# Minibinder edits against GDP-mannose pyrophosphatase

The target was GDP-mannose pyrophosphatase from an Acidobacteriota bacterium.

Target sequence: MNDDAKKVFEGKHLLVLERDGWQFAERTKGKSAVVVLAVTGDDRILFVEQFRRPVNARVIDFPAGLVGDEEGHDDPAETAKKELLEETGYACDRVERLTSGPTSPGITSETVAFYAASGLEQRGSGGGVGGEDITVHRIPRNAVHDWLKRKNGEGVMIDVKVWAGLWWLKSV

Starting binder sequence: MSPLQRKIVRVLAEVVEEGRREGLSPSETEALAADAIDDNAGNALDDAEVTELYREVEAMMAR

All structures and effects on binding described here were computed, not measured in an experiment.

Mutant 1. E30P gave a predicted loss against the starting design, which remained the incumbent (the best design so far). In the binder's second helix, E30 had hydrogen-bonded to target N142. The mutant could not be placed reliably on the target. Proline cannot make that side-chain bond and tends to distort helices, so either effect may have contributed.

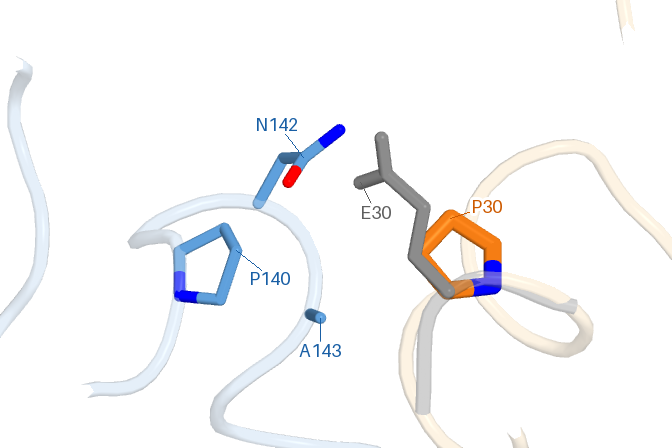
E30P beside target P140, N142 and A143, with the old side chain in gray, the new one in orange and target residues in blue. Only one of the repeated predictions is pictured each time, with dashes for its possible hydrogen bonds; the text follows the consensus of the predictions, so the two can differ.

Mutant 2. D35H was predicted to be strongly deleterious. D35, in helix 2, had formed salt bridges with target R150 and K151, despite lying near the acidic target E154. No dependable binding mode emerged with histidine, which is mostly uncharged and was probably a poor partner for the two basic residues.

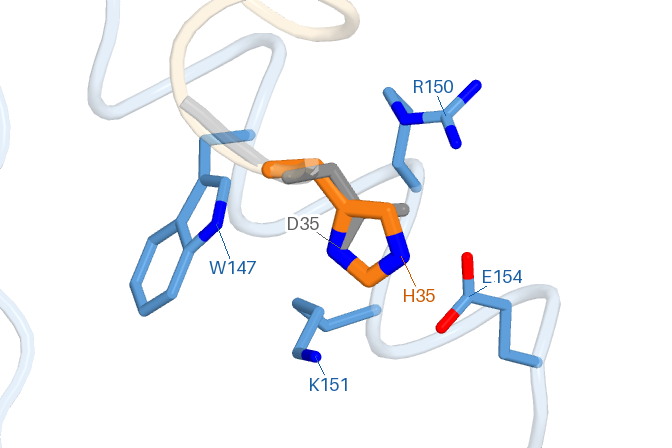
D35H overlaid on the earlier design's pose, with target W147, R150, K151 and E154.

Mutant 3. D46S brought a large predicted gain and became the incumbent. In the loop before helix 3, aspartate and serine alike only grazed target Q122 and R138. Farther away, binder S27 acquired a hydrogen bond to the backbone of target N142. The local contacts did not explain a change this large, although serine may have suited the loop's shape better.

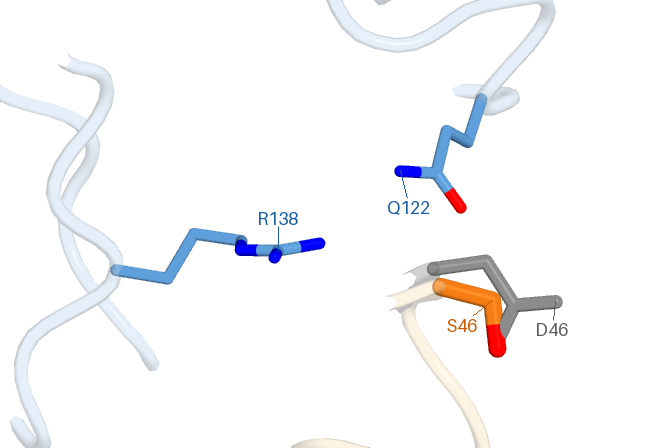
D46S with target Q122 and R138.

Mutant 4. With L32R and V50L, predicted affinity increased, and both edits were carried forward. In helix 2, R32 lay against target R150 as leucine had, but now put two positive charges close together. In helix 3, L50 reached target R44 as well as R138, where valine had met only the latter. Wider packing against the arginines was a plausible cause, but neither edit was tested alone.

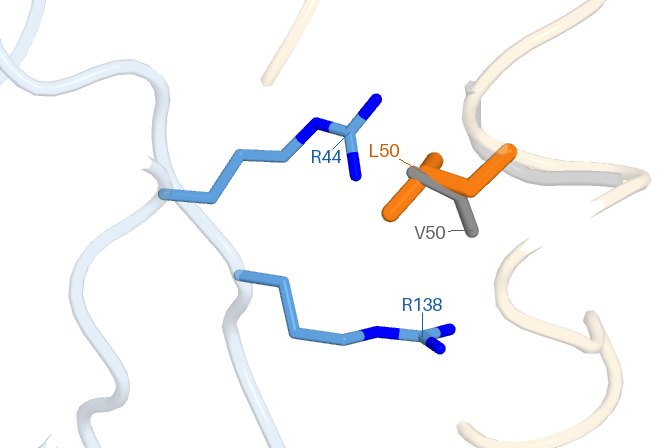
V50L with target R44 and R138.

Mutant 5. E28H, E30Y, S46Y and T51H together came out far behind in the prediction. In the incumbent, binder E28 sat near target D146, binder E30 rested on target P140 and A143, and binder T51 hydrogen-bonded to target D42 and R44. Binder S46 made little contact. The mutant's placement was uncertain; the four new rings may have crowded the interface, but none could be singled out.

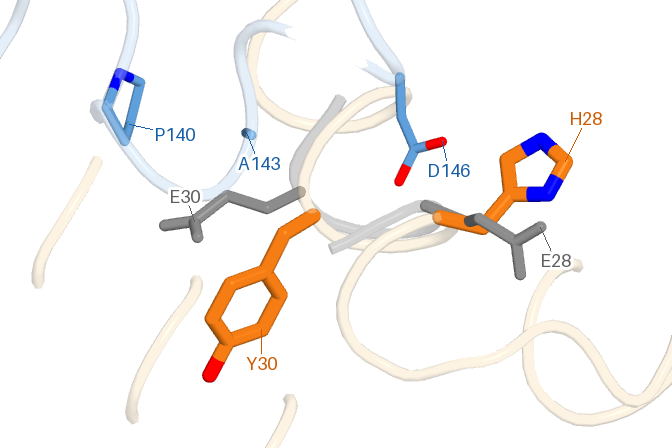
E30Y and E28H overlaid on the earlier design's pose, with target P140, A143 and D146.

Mutant 6. L50E caused a large predicted loss. The glutamate formed salt bridges with target R44 and R138, but packed only against R138, whereas leucine had packed against both. Binder D47 also lost its own salt bridge to target R138. This suggested that covering the arginines with a nonpolar side chain was worth more than adding an acid to compete for their charge.

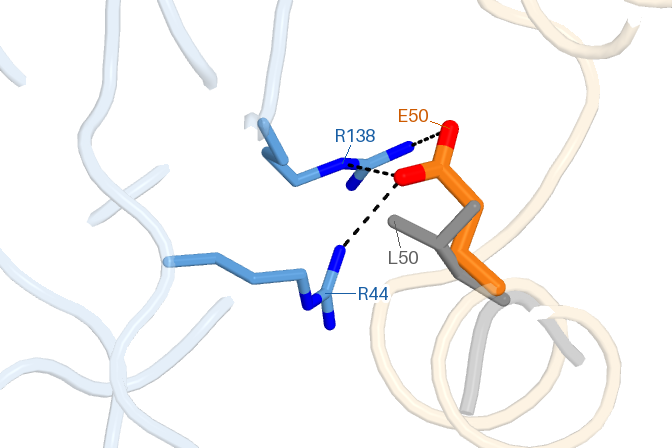
L50E with target R44 and R138.

Mutant 7. The set E28Q, A34G, L45A and L50S was predicted to be highly damaging. Binder L45, in the loop, had made a backbone hydrogen bond to target R138, and binder A34 had lightly touched target I139 and W147. The new complex was too uncertain to interpret. Shortening both leucines removed nonpolar surface, and glycine may have loosened helix 2, outweighing any relief from removing the charge at binder position 28.

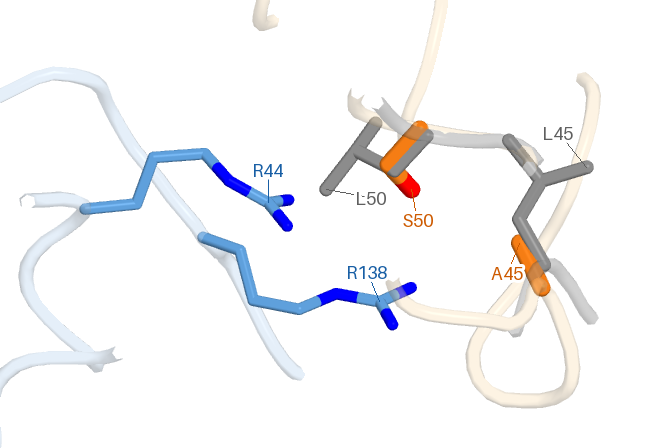
L45A and L50S with target R44 and R138.

Mutant 8. Predicted affinity decreased sharply with G19A, S27A, A31S and T51D. Position 19, in helix 1, had no lasting target contact either way. Binder A27 gave up serine's hydrogen bonds to target N142 and D146, while binder S31 still packed against target D146 and W147. Binder D51 replaced threonine's hydrogen bonds with a salt bridge to target R44, but sat near the like-charged target D42. That repulsion, or the added polarity at position 31, could have been responsible.

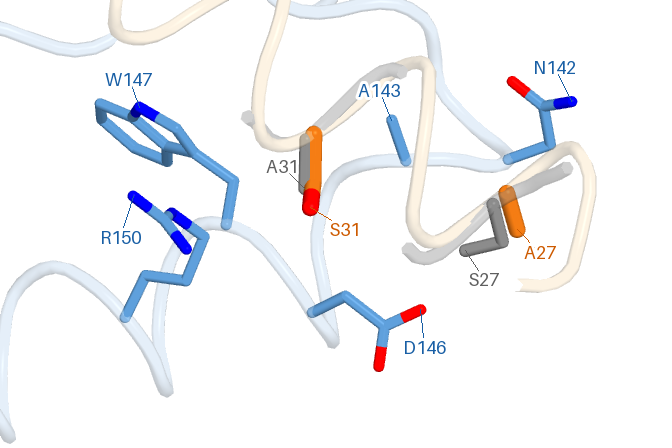
A31S and S27A with target N142, A143, D146, W147 and R150.

Mutant 9. S27N, R32N, D35Q and L45V produced a large predicted loss. Neither new asparagine in helix 2 stayed in contact with the target. Binder Q35 still leaned on target R150 but lacked the salt bridges to R150 and K151, while binder V45 preserved the backbone bond to target R138. Weaker attachment along helix 2 seemed the likeliest explanation.

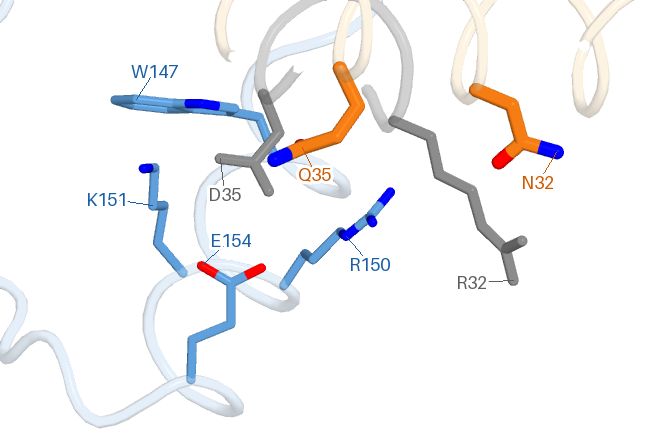
D35Q and R32N with target W147, R150, K151 and E154.

Mutant 10. S27A alone was predicted to be neutral, and the incumbent stayed. Serine, early in helix 2, had hydrogen-bonded to target D146 and the backbone of target N142; alanine only brushed that patch. Those bonds therefore appeared dispensable, and S27A by itself was unlikely to account for mutant 8.

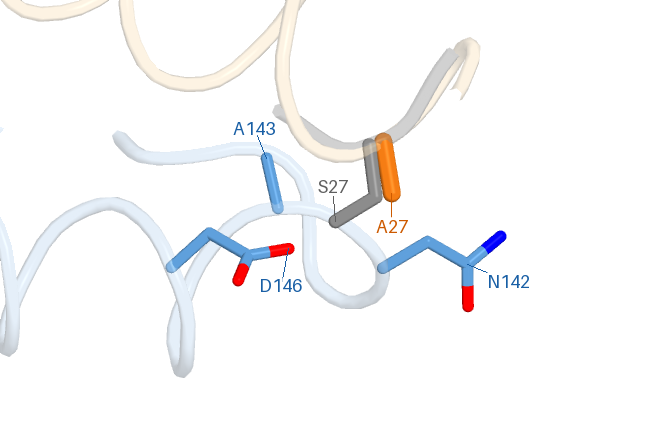
S27A with target N142, A143 and D146.

Mutant 11. A31F fell far behind the incumbent in the prediction. Phenylalanine packed against target D146 and W147, as alanine had, but the contacts around it changed. Binder S27 lost its hydrogen bonds, and binder D38 gained contacts with target I139 and W147. The ring probably shifted helix 2 at a spot where a methyl group had let it sit close.

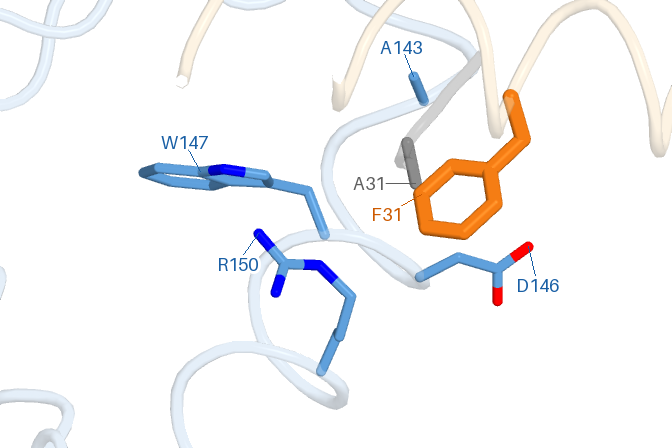
A31F with target A143, D146, W147 and R150.

Mutant 12. L45T with L50A was predicted to be strongly deleterious. Binder T45 retained the backbone hydrogen bond to target R138, but binder A50 scarcely reached target R44 and R138. The result fitted a need for nonpolar bulk at position 50, as in mutant 6, although a cost from threonine in the loop could not be excluded.

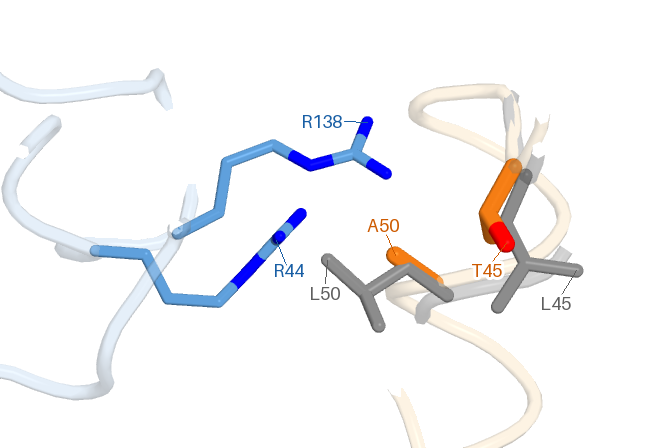
L45T and L50A with target R44 and R138.

Mutant 13. R32E left predicted affinity about unchanged and was not kept. Glutamate still packed against target R150 and turned a like-charge pairing into a salt bridge. Since opposite charges fared alike, the sign of the charge at binder position 32 seemed to matter little, perhaps because water screened it and both long side chains supplied similar packing.

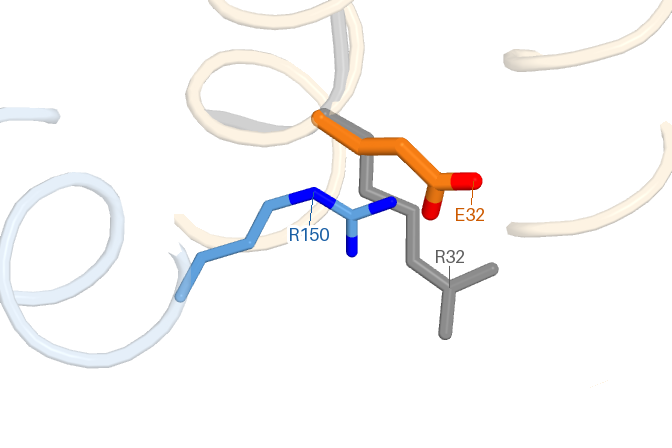
R32E with target R150.

Mutant 14. E30H and L45M came out behind in the prediction. Binder H30 lost glutamate's packing against target P140 and A143, making only glancing contact with target N142 and A143. Binder M45 kept the backbone bond to target R138. The lost packing was the more visible cause, but the two edits were not separated.

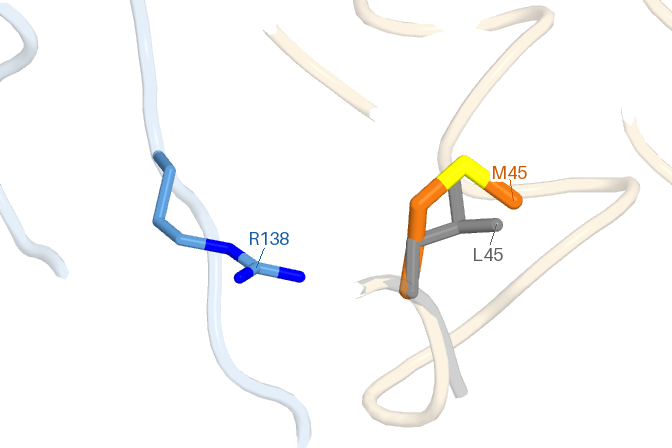
L45M with target R138.

Mutant 15. A predicted loss followed from E28Q, R32W, D35M and D47E. Binder Q28 and W32 made no persistent target contact, and binder M35 traded its salt bridges for packing against target D146, W147 and R150. In helix 3, E47 kept the hydrogen bonds to target Y90 and Q122 and reached target T40, but lost the salt bridge to target R138. The new packing apparently did not repay the contacts given up.

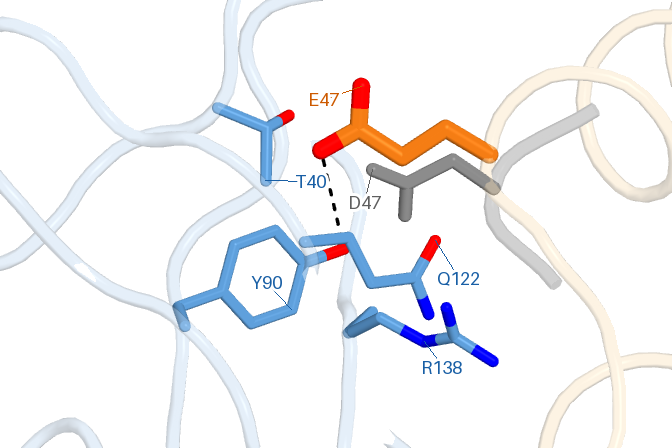
D47E with target T40, Y90, Q122 and R138.

Mutant 16. S27H, E30I, N43M and E58R were together predicted to be advantageous, and all four entered the incumbent. Binder H27 kept the bond to the backbone of target N142 and packed against that residue, while losing the bond to target D146. Binder I30 offered target P140 and A143 a nonpolar partner. In the loop, M43 gave up hydrogen bonds to the backbone of target I134 and V136, but extended its packing from target S125 and V136 to R138, which also gained a hydrogen bond from the backbone of binder G42. Binder R58, in helix 3, had no stable target contact. Better packing may have driven the gain, though no single edit could be credited.

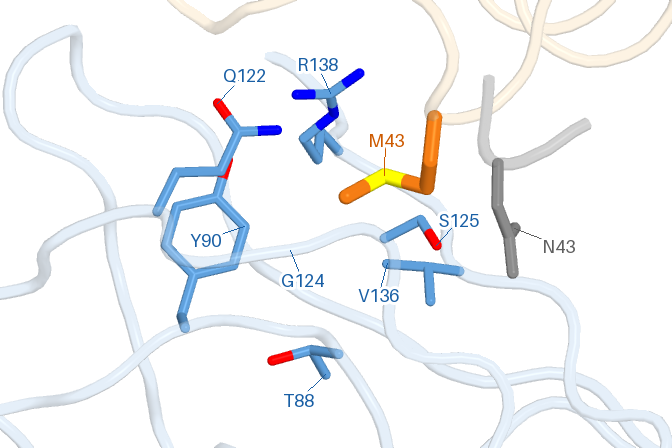
N43M with target T88, Y90, Q122, G124, S125, V136 and R138.

Mutant 17. With E28N and R32D, predicted affinity decreased steeply. Binder N28 exchanged its contact with target D146 for a backbone hydrogen bond to target R150, and binder D32 formed a salt bridge with R150 but no longer packed against it. Meanwhile, binder H27 lost its contacts with target N142, and binder I30 came off target P140. Although the charges looked better matched, the start of helix 2 appeared to have been displaced.

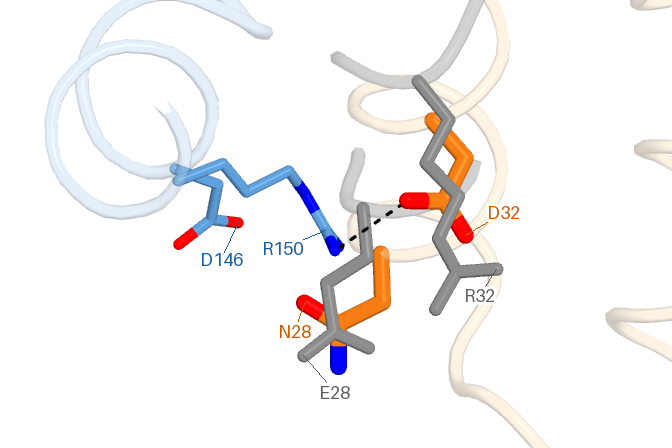
E28N and R32D with target D146 and R150.

Mutant 18. The combination of A34N, D47F, L50F and T51Y was predicted to be severely damaging. In the incumbent, binder D47 made salt bridges with target R44 and R138 and hydrogen-bonded to target Y90, with binder L50 and T51 engaging the same area. No trustworthy arrangement was found for the mutant. Three aromatic rings probably overfilled this site while removing a useful charge, and the effect of N34 in helix 2 remained unknown.

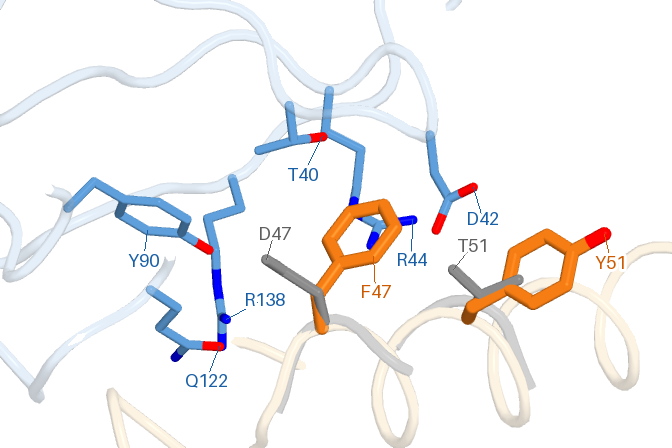
D47F and T51Y overlaid on the earlier design's pose, with target T40, D42, R44, Y90, Q122 and R138.

Mutant 19. E28D, A31G, D35S and Y54H led to a large predicted loss. Binder D28 stayed near the negative charge of target D146 without packing against it, and binder G31 lost alanine's fit against target D146 and W147. Binder S35 held target R150 through a hydrogen bond in place of a salt bridge. In helix 3, H54 still met target P140 but no longer target R44. Every edit shrank a side chain, so the loss may have been cumulative.

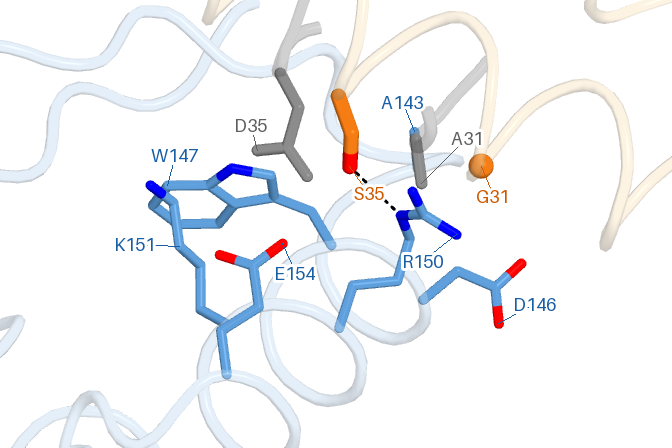
D35S and A31G with target A143, D146, W147, R150, K151 and E154.

The best design overall was mutant 16, which carried S27H, E30I, L32R, N43M, D46S, V50L and E58R. It came out far ahead of the starting design in the prediction, and its interface was modelled with confidence.

Final binder sequence: MSPLQRKIVRVLAEVVEEGRREGLSPHETIARAADAIDDNAGMALSDAELTELYREVRAMMAR

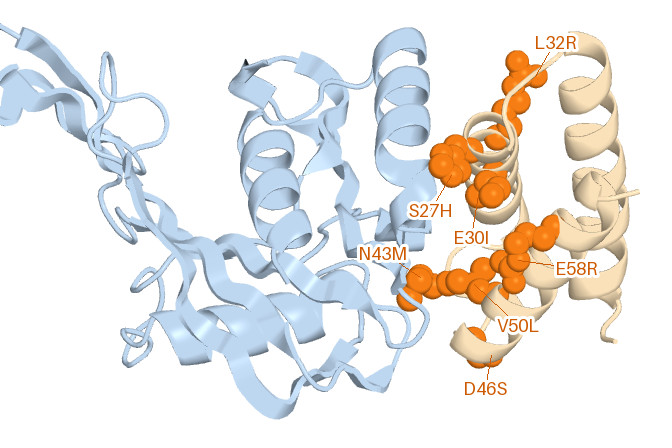
The whole final complex, with the target in pale blue, the binder in pale orange and side chains that differ from the start as orange spheres.

For this target, the predictions favored a binder that laid helix 2 closely along the target surface from P140 to R150. Alanine suited binder position 31, against target D146 and W147, and aspartate suited position 35, facing target R150. The best design also packed isoleucine at position 30 against target P140 and A143. Binder positions 27 and 32 were more permissive, accepting alanine and glutamate respectively.

In the loop and helix 3, the predictions favored surrounding target R44 and R138. Binder positions 42 and 45 supplied backbone hydrogen bonds, and serine was much preferred to aspartate at 46. Leucine was the favored side chain at 50, accompanied in the best design by packing from M43 and Y54, salt bridges from D47 and hydrogen bonds from T51, although these four positions were only ever edited in combination with others.

The predictions argued against proline at binder position 30, a bulky ring at 31, histidine at 35 and glutamate at 50, and, less directly, against shrinking position 50 or crowding helix 3 with aromatics. A new salt bridge brought no predicted gain in the single edits that made one, and mutants that gave up close packing for one fell far behind.